Client: A leucine on a helix, with lysines for neighbours, stands out at this site on a DUF3253 domain-containing protein from Flavobacteriales. The binder is an antibody Fv.

Target: MSEIIRNAHLKFAKDRGFEKTFCPSEVARELFPDIWREKMDEVRNVAQELINENLIEVSQKGEIKNQNISKLIGPIRLRLKKPL

Starting design: VH: EVQLVQSGAEVKKPGASVKVSCKASGYDFEFHIYHWVRQAPGQGLEWIGGIFQILDLRFYRRKFQGRVTMTADTSTSTVYMELSSLRSEDTAVYYCARFGSSYTRGFNYWGQGTLVTVSS VL: DVQVTQSPSSLSASVGDRVTITCRSSQSVKTNNNNARLSWYLHKPGKAPQLLIYEASNRASGVPDRFSGSGSGTDFTLTISSLQPEDFATYYCQQNLYPPLTFGQGTKVEIK

Consultant: That is Leu10, which H:Phe31, H:Phe52 and H:Leu55 rest against. H: and L: mark the antibody's heavy and light chains, each numbered sequentially, and unprefixed residues are the target's. All structures and binding effects discussed here are computed, not measured.

Client: What does H:Arg105Tyr do in CDR-H3?

Consultant: Predicted binding is improved, and this candidate becomes the baseline. The arginine forms salt bridges with Glu49 and Glu53. Tyrosine hydrogen-bonds to both and lies against Glu53, suggesting that a neutral donor with a ring suits this acidic pair better. Elsewhere, H:Phe59 meets Pro83, and L:Arg37 bonds to the Asn52 backbone.

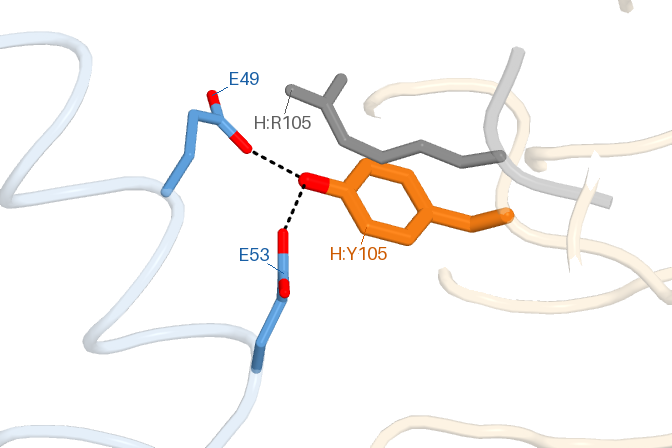
H:Arg105Tyr beside Glu49 and Glu53, with the old side chain gray, the new one orange and target residues blue. The close-ups each come from a single predicted structure, whose polar contacts are dashed; a bond that most other predictions lack is treated as absent in the text.

Client: And L:Asn33Leu, in CDR-L1?

Consultant: It is predicted to bind far more weakly. The asparagine hydrogen-bonds to Glu49 and Asn68, which a leucine side chain cannot do. That may explain the loss, though the candidate has no reliable placement to inspect.

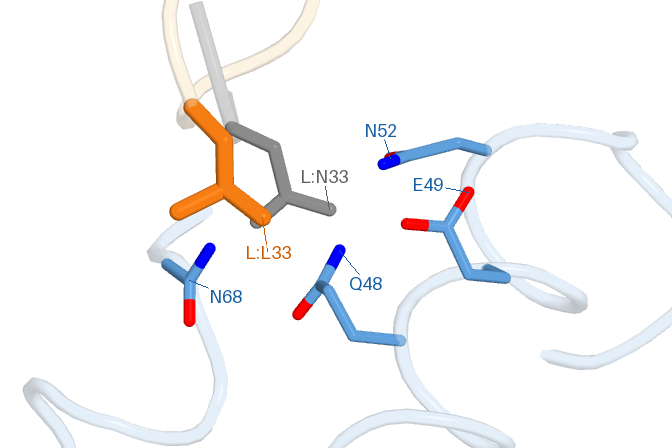
L:Asn33Leu laid onto the baseline pose, near Gln48, Glu49, Asn52 and Asn68.

Client: How does H:Phe52Ala/H:Tyr103Gly fare?

Consultant: The modelled interface deteriorates sharply. H:Phe52 covers Leu10 and Leu55, H:Tyr103 lies against Ser2 and Glu49, and neither small replacement keeps a stable contact. H:Tyr105 also loses its bonds to the glutamates, although H:Ile54 reaches Leu10. Lost packing is the likely cause, but the blame cannot be divided between the mutations.

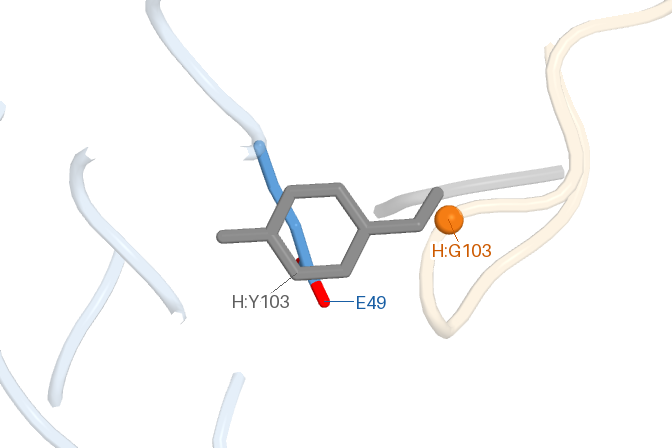
H:Tyr103Gly near Glu49, with the old binder laid onto the new pose.

Client: What about H:Phe59Leu, in CDR-H2?

Consultant: It is far inferior by the score. The ring sits against Pro83, whereas leucine contacts Leu84 instead, and the bond from L:Arg37 to Asn52 disappears. Aromatic rings stack well on proline, so hydrophobicity alone may not be enough here.

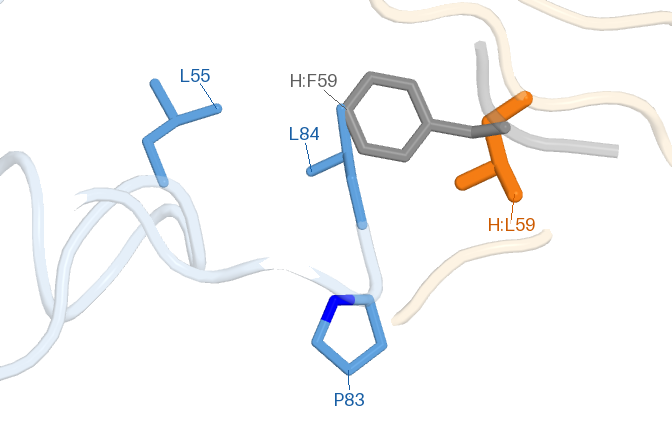
H:Phe59Leu with Leu55, Pro83 and Leu84.

Client: What follows from H:Phe31His, in CDR-H1?

Consultant: Predicted binding is greatly reduced. In the baseline, the phenylalanine leans on Asn7 and Lys11. A smaller, more polar ring probably covers that helix less well, but the model cannot place this candidate with confidence.

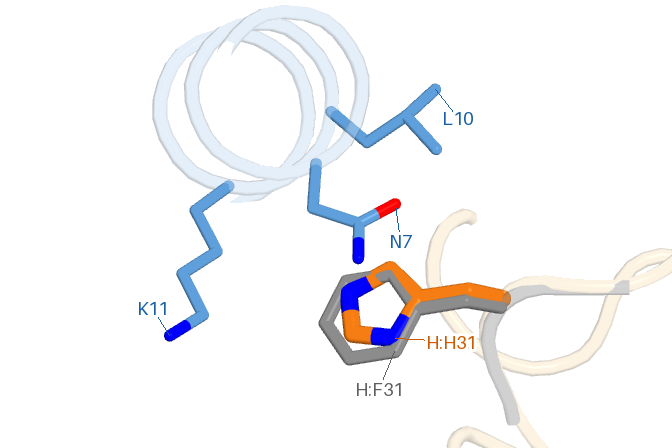
H:Phe31His laid onto the baseline pose, near Asn7, Leu10 and Lys11.

Client: And L:Asn32Val, in CDR-L1?

Consultant: It outperforms the baseline in silico and is carried forward. Valine keeps the packing against Asn68 but gives up hydrogen bonds to Gln48, Asn68 and the Asn66 backbone. L:Arg37 lets go of Asn52, while the H:Ser102 backbone gains a bond to Glu3. The contacts do not clearly explain the gain; perhaps the lost bonds barely repay the cost of displacing water.

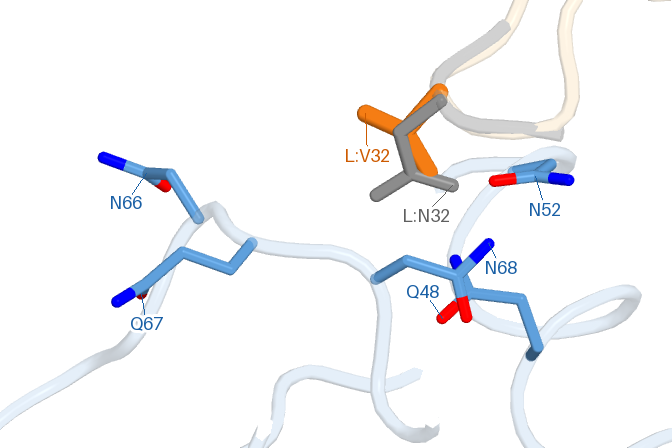
L:Asn32Val with Gln48, Asn66 and Asn68.

Client: What happens with H:Ile54Tyr/L:Thr31Leu?

Consultant: This candidate is predicted to bind much more weakly. H:Ile54 in CDR-H2 contacts Lys14, and L:Thr31 in CDR-L1 contacts Asn52. With both enlarged, no dependable pose emerges, so either or both could be responsible.

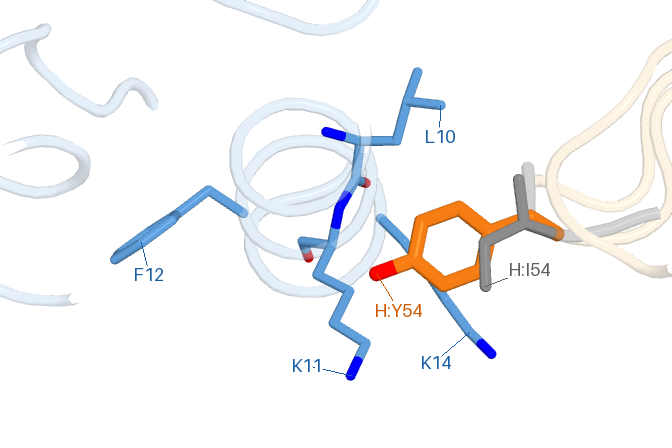
H:Ile54Tyr laid onto the baseline pose, near Leu10, Lys11 and Lys14.

Client: How about H:Leu55Asp, in CDR-H2?

Consultant: It underperforms badly in silico. The leucine nestles among Leu10, Lys14 and Leu80, while the aspartate candidate has no trustworthy placement. Burying a charge in that greasy patch probably costs more than the nearby lysine could return.

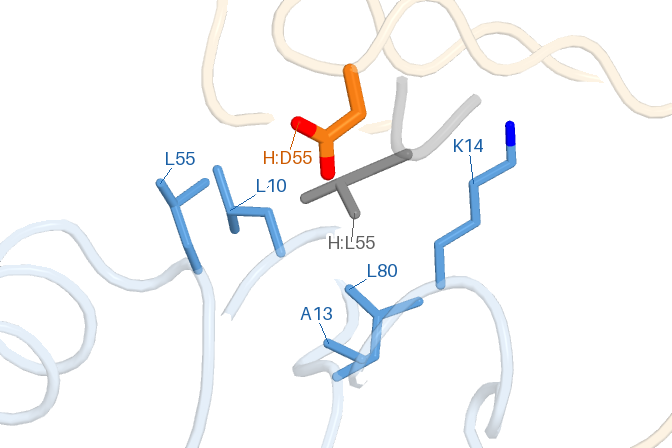
H:Leu55Asp with Leu10, Lys14 and Leu80.

Client: What does H:Tyr103Lys do in CDR-H3?

Consultant: Predicted binding is reduced. Where tyrosine lies against Ser2 and Glu49, lysine only grazes Glu49, and H:Phe31 loses contact with Lys11. The ring's broad surface seems more useful than a complementary charge.

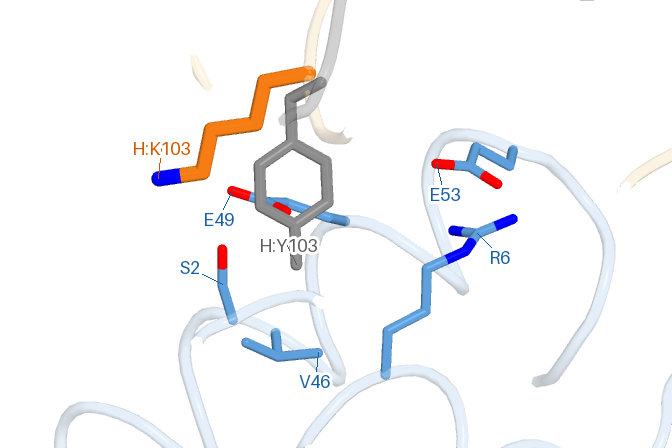
H:Tyr103Lys with Ser2, Arg6, Glu49 and Glu53.

Client: And H:Asp28Ser/L:Leu97Phe?

Consultant: The modelled interface improves, and both join the baseline. Their own contacts stay the same: H:Ser28 in CDR-H1 brushes Asn7, and L:Phe97 in CDR-L3 bonds to Asn54 through its backbone. Neighbouring L:Tyr98 now settles against Asn54 and Leu84, while H:Ser102 releases Glu3 and H:Tyr103 leaves Ser2. The benefit may be indirect, and neither mutation can claim it alone.

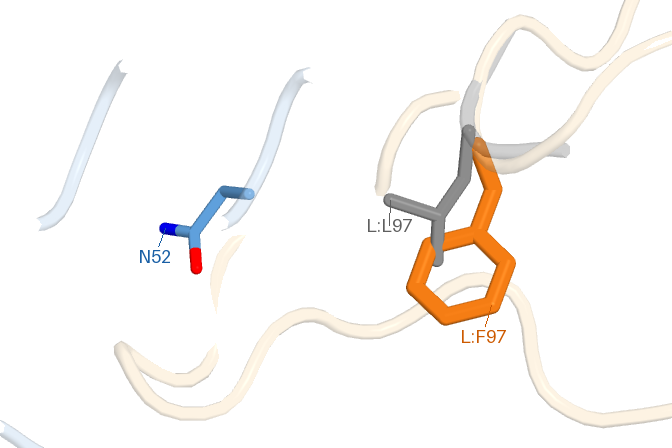
L:Leu97Phe near Asn52.

Client: What comes of H:His32Arg/L:Asn33Thr?

Consultant: It is inferior by the score. In CDR-H1, arginine turns a glancing contact with Glu3 into a salt bridge. The threonine keeps the asparagine's bond to Asn52 and touches Gln48, but loses the bond to Asn68. That loss may outweigh the bridge, though the arginine could carry a cost of its own.

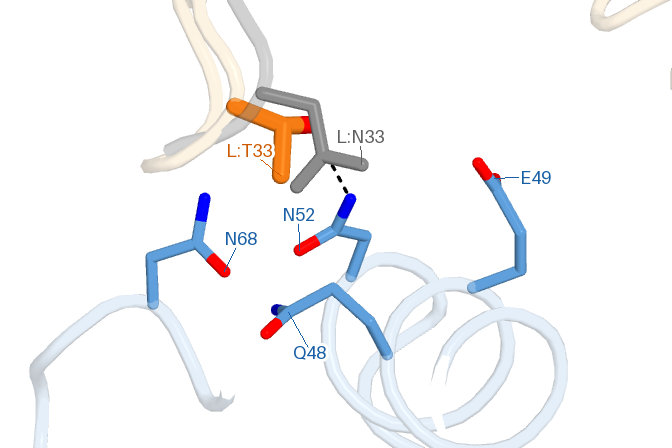
L:Asn33Thr with Gln48, Glu49, Asn52 and Asn68.

Client: How does H:Ile54Phe/H:Leu57Phe do in CDR-H2?

Consultant: It is predicted to bind more tightly and becomes the baseline. H:Ile54 only skims Leu10 and Lys14, whereas H:Phe54 presses on both and on Lys11, adding a backbone hydrogen bond to Lys14. H:Phe57 keeps the leucine's contacts with Phe18 and Pro83 and extends to Leu55 and Leu80. H:Tyr103 regains Ser2, though H:Leu55 cedes Leu10 and Lys14, and L:Asn33 loses Asn68. Together, the rings appear to fill the hydrophobic patch more completely.

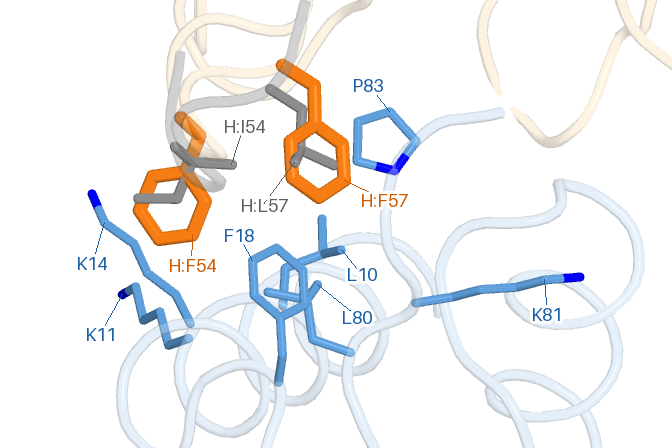
H:Ile54Phe/H:Leu57Phe with Leu10, Lys11, Lys14, Phe18, Leu80 and Pro83.

Client: What about H:Tyr103Pro/L:Pro99Asp?

Consultant: Predicted binding is sharply reduced. H:Pro103 trades the tyrosine's packing against Ser2 and Glu49 for faint contact with Arg6 and Glu53. In CDR-L3, L:Asp99 loses the proline's light touch on Asn54. Glu49 also loses its hydrogen bond with L:Asn33 and its salt bridge with L:Arg37, and L:Tyr98 leaves Asn54. Adding or removing a proline could reshape either loop.

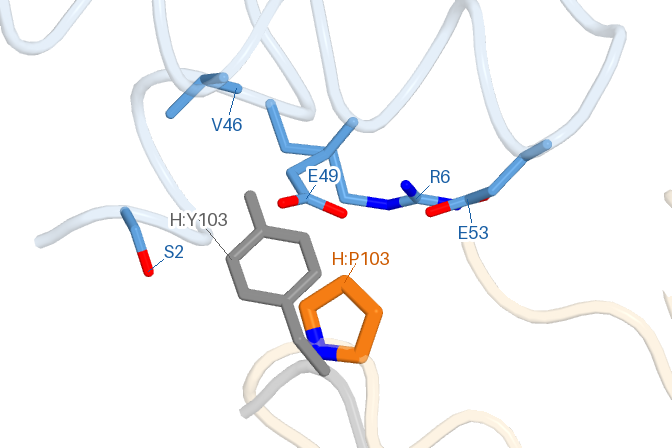
H:Tyr103Pro with Ser2, Arg6, Glu49 and Glu53.

Client: And H:Phe59Glu?

Consultant: It underperforms in silico. Glutamate gives up Pro83 and finds no lasting partner, while L:Phe97 and L:Tyr98 lose their hold on Asn54. As with leucine here, the missing ring is the likely problem.

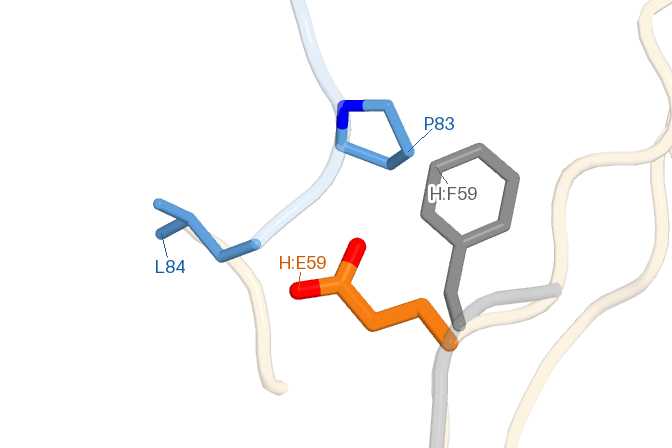
H:Phe59Glu with Pro83 and Leu84.

Client: What is the effect of H:His32Arg/H:Phe52Leu?

Consultant: The modelled interface deteriorates greatly. Unlike the histidine, which hardly reaches Glu3, arginine forms salt bridges with Glu3, Glu49 and Glu53, but it lies against the like-charged Arg6. H:Leu52 keeps Leu55 and loses Leu10. The pose shifts, bringing new contacts with Arg6, Asn7 and Leu55, while H:Tyr105 loses its glutamate bonds and H:Tyr103 loses Ser2. The new bridges apparently cannot offset the disruption, whichever mutation causes it.

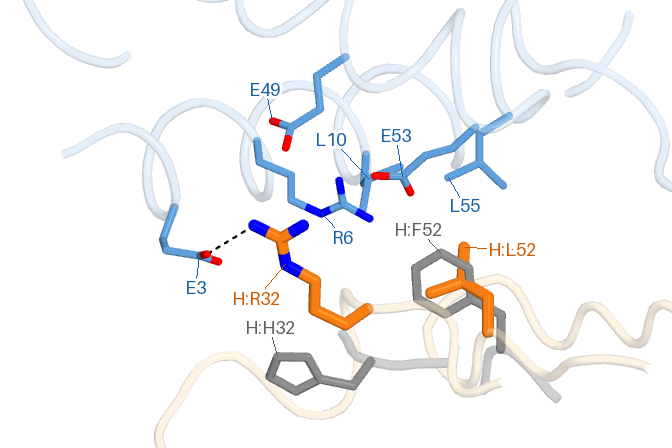
H:His32Arg/H:Phe52Leu with Glu3, Arg6, Leu10, Glu49, Glu53 and Leu55.

Client: Which design is best overall?

Consultant: It carries H:Asp28Ser/H:Ile54Phe/H:Leu57Phe/H:Arg105Tyr/L:Asn32Val/L:Leu97Phe. It is far superior to the start by the score, and its interface is predicted with confidence.

Final design: VH: EVQLVQSGAEVKKPGASVKVSCKASGYSFEFHIYHWVRQAPGQGLEWIGGIFQFLDFRFYRRKFQGRVTMTADTSTSTVYMELSSLRSEDTAVYYCARFGSSYTYGFNYWGQGTLVTVSS VL: DVQVTQSPSSLSASVGDRVTITCRSSQSVKTVNNNARLSWYLHKPGKAPQLLIYEASNRASGVPDRFSGSGSGTDFTLTISSLQPEDFATYYCQQNFYPPLTFGQGTKVEIK

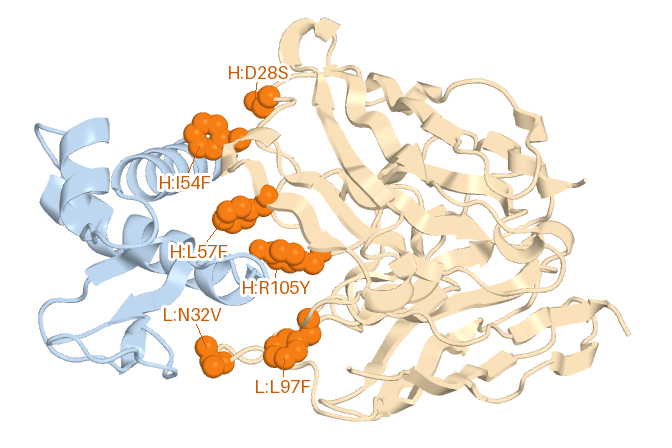
The whole final complex, with the target pale blue, the binder pale orange and side chains that differ from the start as orange spheres.

Client: So what does this target want from a binder?

Consultant: The predictions favor aromatic cover of the surface running from Leu10 and its neighbouring lysines to Phe18, Leu55, Leu80 and Pro83. That means phenylalanines at H:31, H:52, H:54, H:57 and H:59, with leucine at H:55. Around Glu49 and Glu53, they favor H:Tyr103 for packing and H:Tyr105 and L:Asn33 as neutral hydrogen-bond donors, supported by L:Arg37. Valine suits L:32 beside Asn68, while L:Tyr98 and the L:Phe97 backbone hold Asn54.

They disfavor shrinking the interface rings, placing acids at H:55 or H:59, and making L:33 hydrophobic. Extra salt bridges are no guarantee, since both candidates with H:Arg32 underperform. The preferences at H:52, H:54 and H:57 are less certain, because they rest on paired mutations.